# Mutations in a nanobody designed against a DUF4325 domain-containing protein

The target was a bacterial DUF4325 domain-containing protein.

Target sequence: MLIKVKSLVGTSVSSRKDGRKLRRKILDTLANSQESVIVDFGGMEIASVSFLDEGIALLLEDITIEEMGKKVKVINIDELDRKLLNFITLSRKKERDTLQQGE

Starting nanobody, numbered sequentially along the chain: QVQLVESGGGLVQAGGSLRLSCAASGRPFSRYIVGWFRQAPGKERDIVAAINYSDGSTYYADSVKGRFTISRDNAKNTVYLQMNSLKPEDTAVYYCNADYLRRSGSEADDSWGQGTQVTVSS

Predicted structure:
């Protein structure tokens, strides 16, 4: 299944509201299909921790990092944004591990 | 909402060094990802470096690895960007960004500093 992010939220994104639209679409698509979801950032200008966190990294509240790697594929993203997304995703995983230990 | 005060920009010759500071007020940086971004004239804004304030893990753009170091001082609630071996292509407005990593349902957007100009002459 293909999600064209530009069609969903527009060209420039900087808010968690836009990220929530993307995350909801990903989760609905995964619920309705056994196939992986392709998230296409073609034509996007991303420079937002908030958007990448809310839209992608926060999926870790619903799926494991292993499931994310198998079922959610991000394409046509600038190399810097991909590395930033990976950093945010790992930060989310570490924070969850800390909360489970230190609560 | 955290408020950010940036400092340390200026004019420097190629090969020189600068240290940028980003101090938080209003609330501490705990559970924040703090990043430095830059925007050169006519270019898109790009990430330079980021730090997970809670555990100190860091991330760098390839163009600055080995030259720039992001760090934190928990006592001062401040994040630094040490920029060494500066090149003319590092000329940009540098922005501090802080984003709180909460569970879903948060309505708060990230915070940005006002920006500080860094100019590297050849």
């Amino acid at each position: 299944m293909l999600i064209k992010v530009k069609s969903l939220v527009g060209t420039s994104v900087s808010s968690r509201k836009d990220g929530r639209k993307l995350r909801r679409k990903i989760l609905d698509t995964l619920a309705n299909s056994q196939e992986s979801v392709i998230v296409d950032f073609g034509g996007m200008e991303i420079a937002s921790v908030s958007f990448l966190d809310e839209g992608i990294a926060l999926l870790l509240e619903d799926i494991t990092i292993e499931e994310m790697g198998k079922k959610v594929k991000v394409i046509n993203i600038d190399e810097l944004d991909r590395k930033l997304l990976n950093f945010i995703t790992l930060s989310r995983k570490k924070e969850r591990d800390t909360l489970q230990q230190g609560e | 909402q955290v408020q950010l005060v940036e400092s340390g920009g200026g004019l420097v010759q190629a090969g020189g060094s600068l240290r940028l500071s980003c101090a938080a007020s209003g609330r501490p940086f705990s559970r924040y990802i703090v990043g430095w971004f830059r925007q050169a004239p006519g270019k898109e804004r790009d990430i330079v470096a980021a730090i997970n304030y809670s555990d100190g893990s860091t991330y760098y753009a390839d163009s600055v690895k080995g030259r720039f170091t992001i760090s934190r001082d928990n006592a001062k609630n401040t994040v630094y960007l040490q920029m060494n071996s500066l090149k003319p292509e590092d000329t940009a407005v540098y922005y501090c960004n802080a984003d709180y990593l909460r569970r879903s349902g948060s309505e708060a957007d990230d915070s940005w500093g006002q920006g500080t100009q860094v100019t590297v002459s050849s």

All structures and effects on binding described here were computed, not measured.

## 1. Ile33→Tyr

In the starting design, the initial template, Ile33 of CDR1 lay against target Phe87, Ile88 and Ser91. With tyrosine there, predicted affinity fell. The variant could not be placed reliably on the target, perhaps because the ring was too bulky for this helical surface.

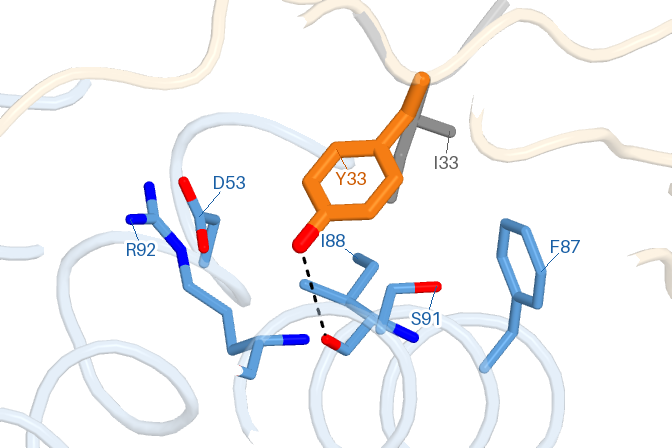
Ile33→Tyr, with the old side chain in gray, the new one in orange and target residues, including Phe87, Ile88 and Ser91, in blue. These views use one predicted model apiece and draw its polar contacts as dashes; only those that persist from model to model count as bonds in the text.

## 2. Asp55→Glu

This mutation lengthened the CDR2 side chain that formed a salt bridge with target Lys94. It was predicted to destabilize the complex. No dependable binding geometry emerged to explain why, but keeping the charge was evidently insufficient.

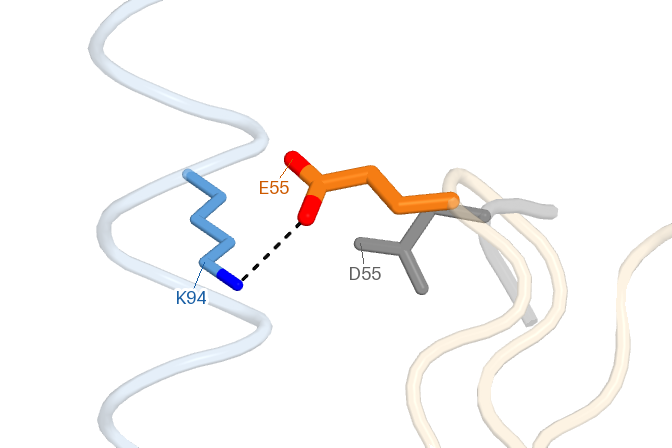
Asp55→Glu beside target Lys94.

## 3. Leu101→Val

Leu101 in CDR3 touched target Ser91 and Arg92. Shortening it to valine was expected to hurt. The binding mode became uncertain; valine may have lacked the reach to fill the same space.

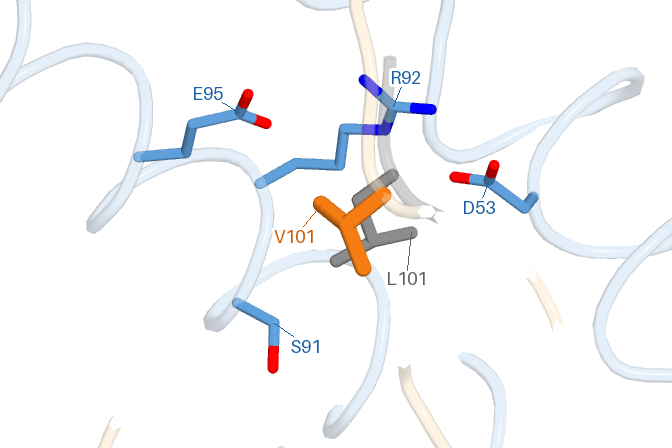
Leu101→Val with target Ser91, Arg92 and Glu95.

## 4. Tyr59→Thr

Tyr59 in CDR2 rested on target Lys83 and Phe87. With threonine in its place, the modelled interface improved greatly. Thr59 kept only the Phe87 contact, while binder Ile47 gained one with target Leu80. Removing the large ring may have let the neighbouring framework settle against the helix. This variant became the template.

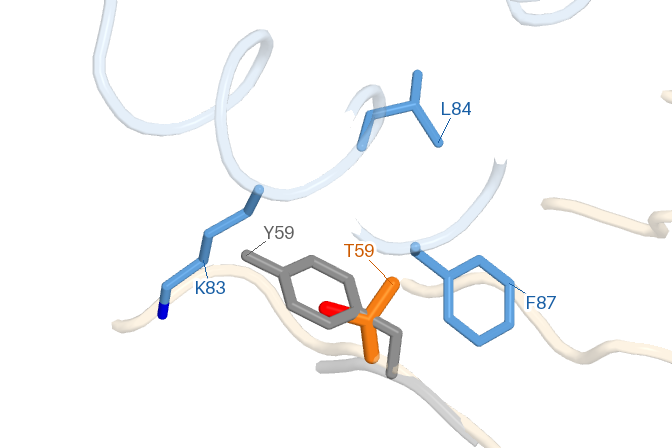
Tyr59→Thr with target Lys83, Leu84 and Phe87.

## 5. Asp55→Leu

Leucine replaced the aspartate paired with target Lys94, and predicted affinity decreased. Leu55 still touched the lysine but could not form a salt bridge, and binder Leu101 lost contact with target Ser91. Nonpolar packing seemed a poor substitute for the charge pair made by the short aspartate.

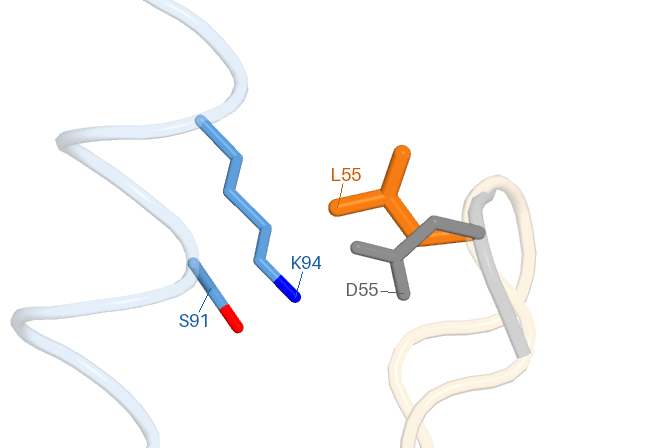
Asp55→Leu near target Ser91 and Lys94.

## 6. Asp99→Phe/Arg102→Pro/Asp110→Glu

In CDR3, Asp99 formed a salt bridge with target Arg16, touched target Val49 and Ser50, and hydrogen-bonded to the latter, while lying near the target's like-charged Asp53. The backbone of binder Arg102 hydrogen-bonded to target Arg92, and binder Asp110 to target Ser50. With all three mutated, predicted affinity fell sharply.

Phe99 lay against target Val49, Ser50 and Asp53 without the former polar bonds, whereas Pro102 and Glu110 kept theirs. Binder Ile33, Phe37 and Glu44 lost packing with target Val49, Ala47 and Glu45, respectively. The phenyl ring may have wedged these surfaces apart, although its effect was not isolated.

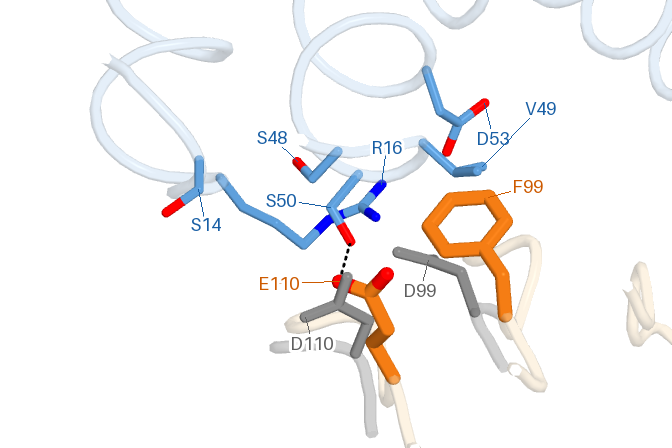
Asp99→Phe/Asp110→Glu with target Arg16, Val49, Ser50 and Asp53.

## 7. Arg102→Lys

Arg102 engaged target Arg92 through its backbone. Lysine left predicted affinity essentially unchanged. The backbone bond persisted, and Lys102 touched target Arg16, where added packing and charge repulsion may have cancelled.

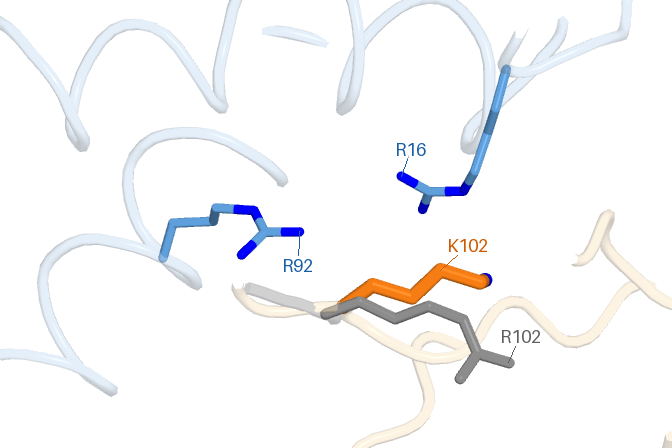
Arg102→Lys with target Arg16 and Arg92.

## 8. Ser57→Thr

Ser57 in CDR2 only grazed target Phe87 and Lys94. Threonine was expected neither to help nor to hurt. It remained just as peripheral, which probably explained the tolerance, although binder Leu101 lost contact with target Ser91.

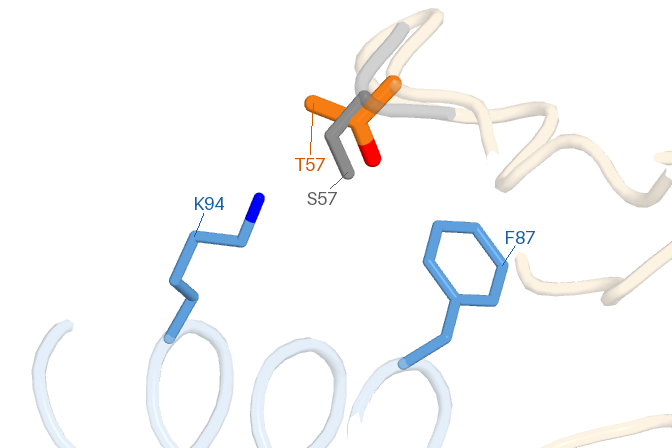
Ser57→Thr near target Phe87 and Lys94.

## 9. Asp55→Lys/Asp99→Glu/Arg102→Ser

This variant altered the aspartates paired with target Lys94 and Arg16, along with the arginine whose backbone met target Arg92. The modelled interface deteriorated. Lys55 gave up the salt bridge for a hydrogen bond to target Thr98. Glu99 kept its salt bridge but lost the bond to the backbone of target Ser50, and Ser102 preserved its backbone bond. Charge reversal beside target Lys94 was a plausible cause, though not separable from the other mutations.

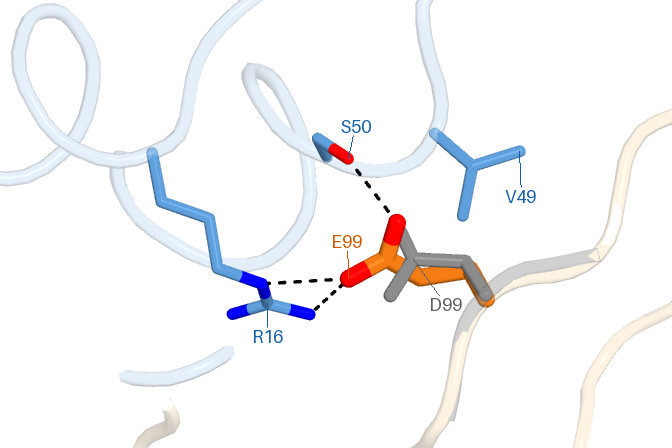
Asp99→Glu with target Arg16, Val49 and Ser50.

## 10. Arg103→Pro

Arg103 in CDR3 made only marginal contact with target Arg92 and Leu99. Proline was predicted to destabilize the complex. Pro103 merely brushed target Glu61, but binder Asp110 lost its hydrogen bond to target Ser50, and binder Asp46 approached the like-charged target Asp78. Proline's constrained backbone may have reshaped the loop.

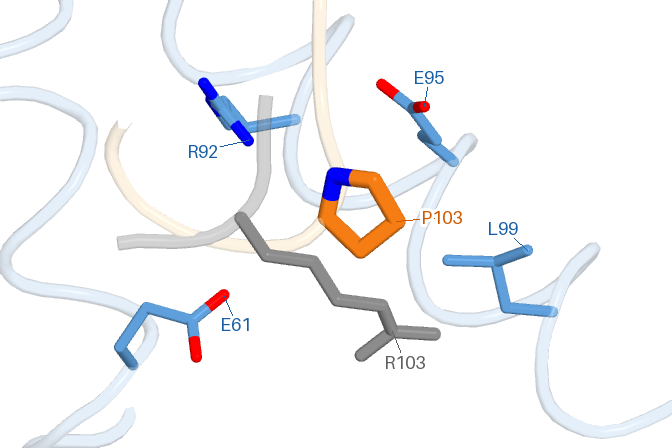
Arg103→Pro with target Glu61, Arg92 and Leu99.

## 11. Leu101→Arg

In the template, Leu101 rested on target Ser91. Predicted affinity decreased when it became arginine. Arg101 kept that contact and paired with target Glu95, but sat near the positive target Arg92, and binder Asp99 lost its bond to the backbone of target Ser50. These costs apparently outweighed the new salt bridge.

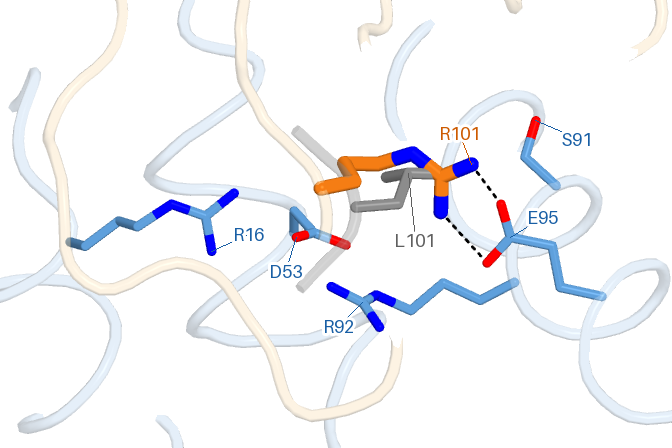
Leu101→Arg with target Ser91, Arg92 and Glu95.

## 12. Ile33→Leu

Ile33, now against target Val49 and Phe87, was exchanged for its isomer. The modelled interface deteriorated markedly. Leu33 touched target Phe87 and Ile88 but no longer Val49, and binder Glu44 came near the like-charged target Asp78. Since size and hydrophobicity hardly changed, isoleucine's branching close to the backbone probably mattered.

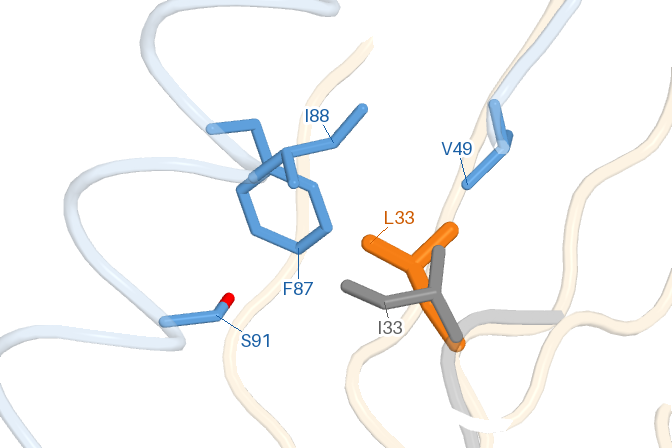
Ile33→Leu with target Val49, Phe87 and Ile88.

## 13. Asp99→Val

Valine replaced the aspartate that paired with target Arg16, hydrogen-bonded to target Ser50 and lay beside target Val49 and Asp53. Predicted affinity rose. Val99 retained the packing with Val49 and Ser50, shedding both the polar bonds and the repulsion from Asp53. Binder Phe37 reached target Val49, and binder Arg102 gained a salt bridge with target Glu54, albeit near target Arg23. Burying a carboxylate beside another acid may have cost more than its bonds returned. The mutation was carried forward.

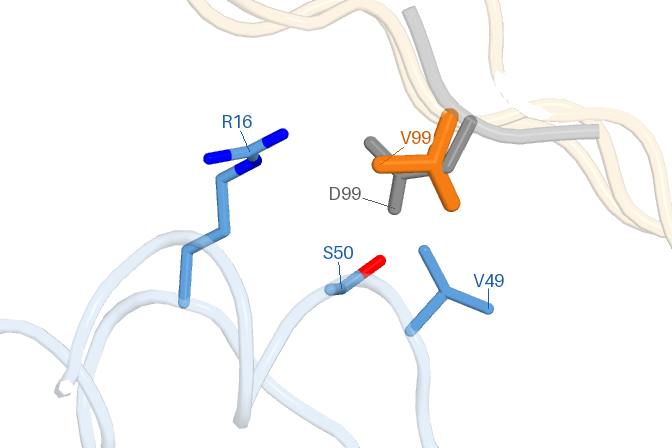
Asp99→Val with target Arg16, Val49 and Ser50.

## 14. Asn52→Leu/Thr58→Ala/Arg102→Lys

In CDR2, Asn52 hydrogen-bonded to target Ser91, and Thr58 scarcely reached target Phe87. Binder Arg102 bonded to target Glu54 and Arg92 while lying near target Arg16 and Arg23. Together, the three mutations were predicted to stabilize the complex.

Leu52 lay against target Ser91 and Glu95, Ala58 stayed peripheral, and Lys102 kept both bonds while clearing target Arg23. Binder Ile33 added contacts with target Ile88 and Ser91, and binder Ser54 hydrogen-bonded to target Glu95. Closer packing and reduced repulsion could each have contributed. All three mutations entered the template.

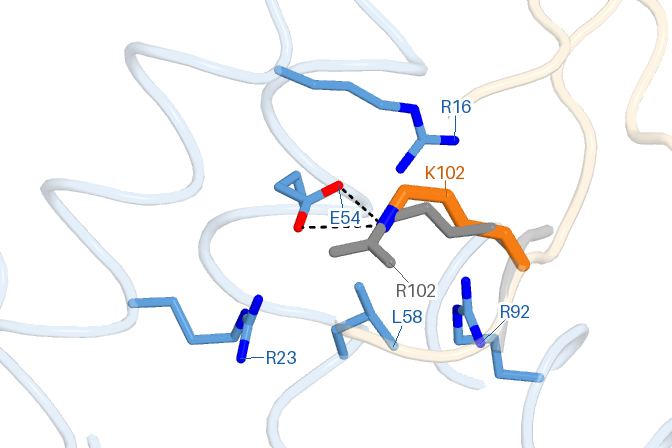
Arg102→Lys with target Arg16, Arg23, Glu54 and Arg92.

## 15. Asp110→Asn

Asp110 now formed a salt bridge with target Arg16 as well as a hydrogen bond to target Ser50. Its neutral amide counterpart was expected to hurt considerably. Asn110 held on to Ser50 but lost Arg16, and binder Lys102 disengaged from target Arg16 and Glu54. The negative charge had probably anchored the loop and made it easier for that lysine to sit beside an arginine.

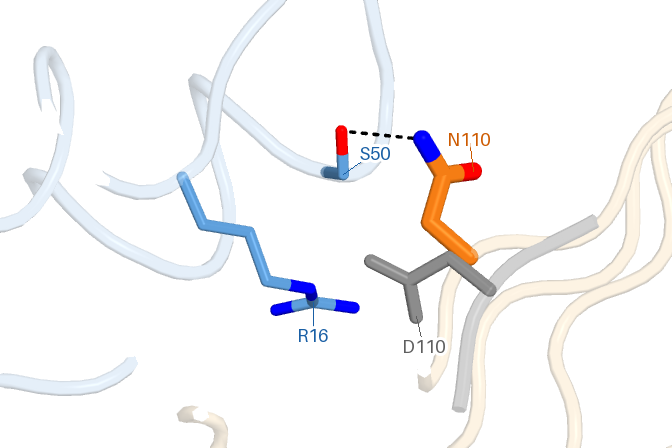
Asp110→Asn with target Arg16 and Ser50.

## 16. Leu52→Gly/Thr59→Tyr/Val99→Asn

Binder Leu52 touched target Ser91 and Glu95, Thr59 touched target Phe87, and Val99 touched target Val49 and Ser50. On replacing all three, predicted affinity fell steeply. The model gave no trustworthy arrangement of the complex, so contacts could not explain the result. Lost packing at 52, restored bulk at 59 and renewed polarity at 99 were all possible causes.

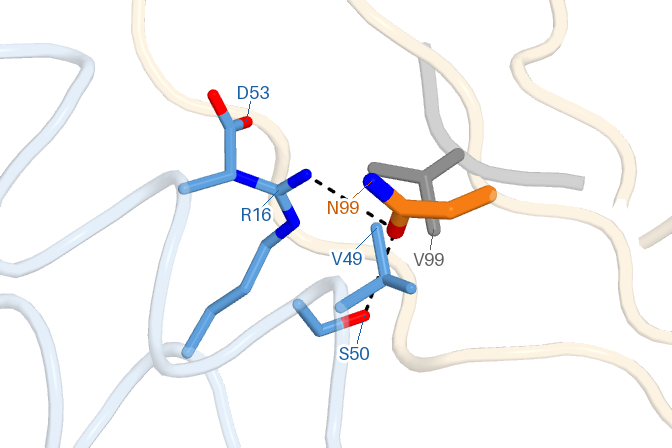
Val99→Asn with target Val49, Ser50 and Asp53.

## 17. Ser54→Asn

Ser54 in CDR2 hydrogen-bonded to target Glu95. With asparagine, the modelled interface was about as good as before. Asn54 preserved the bond and added packing against the same glutamate, suggesting that either small polar residue could serve. The template kept serine.

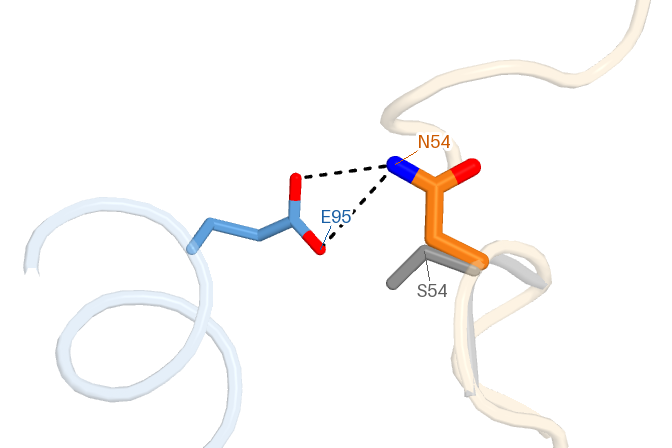
Ser54→Asn beside target Glu95.

## 18. Leu52→Met/Asp55→Glu/Leu101→Ala

Binder Leu52 lay against target Ser91 and Glu95, Asp55 paired with target Lys94, and Leu101 rested on target Arg92. The combined mutations were predicted to destabilize the complex strongly. The nanobody's placement was too uncertain to interpret. Glutamate at 55 and a shorter residue at 101 had each been unfavorable earlier, but the contribution of methionine remained unknown.

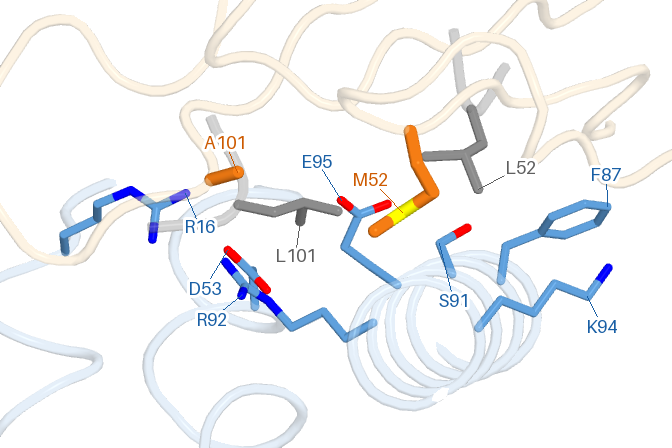
Leu52→Met/Leu101→Ala with target Ser91, Arg92 and Glu95.

## The resulting design and the target's preferences

The best design overall was variant 14, which carried Asn52→Leu/Thr58→Ala/Tyr59→Thr/Asp99→Val/Arg102→Lys. Its predicted affinity was far above that of the starting nanobody, and its interface was modelled with confidence.

Final sequence: QVQLVESGGGLVQAGGSLRLSCAASGRPFSRYIVGWFRQAPGKERDIVAAILYSDGSATYADSVKGRFTISRDNAKNTVYLQMNSLKPEDTAVYYCNAVYLKRSGSEADDSWGQGTQVTVSS

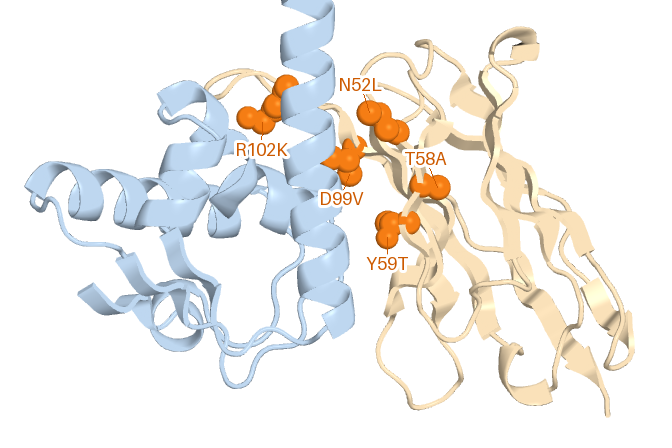
The whole final complex, with the target in pale blue, the binder in pale orange and side chains that differ from the start as orange spheres.

The predictions favored compact, well-fitted side chains against target Val49 and the helix bearing Phe87, Ile88 and Ser91. On the binder, this meant isoleucine at 33, threonine rather than tyrosine at 59, and valine rather than an acid at 99, next to target Asp53. Leucine was preferred at 101, while Leu52, Ala58 and Lys102 were favored only as a group.

Around this packing, the models favored short acids at binder positions 55 and 110, facing target Lys94 and Arg16. Binder Lys102 supplied a further salt bridge to target Glu54, and binder positions 54 and 57 tolerated conservative polar changes.

The predictions argued against reshaping binder Ile33, shortening or adding positive charge at Leu101, lengthening or neutralizing Asp55, neutralizing Asp110, and placing proline at 103. They also suggested avoiding a salt bridge bought by burying a charge beside a like one where a fitted nonpolar side chain could sit instead.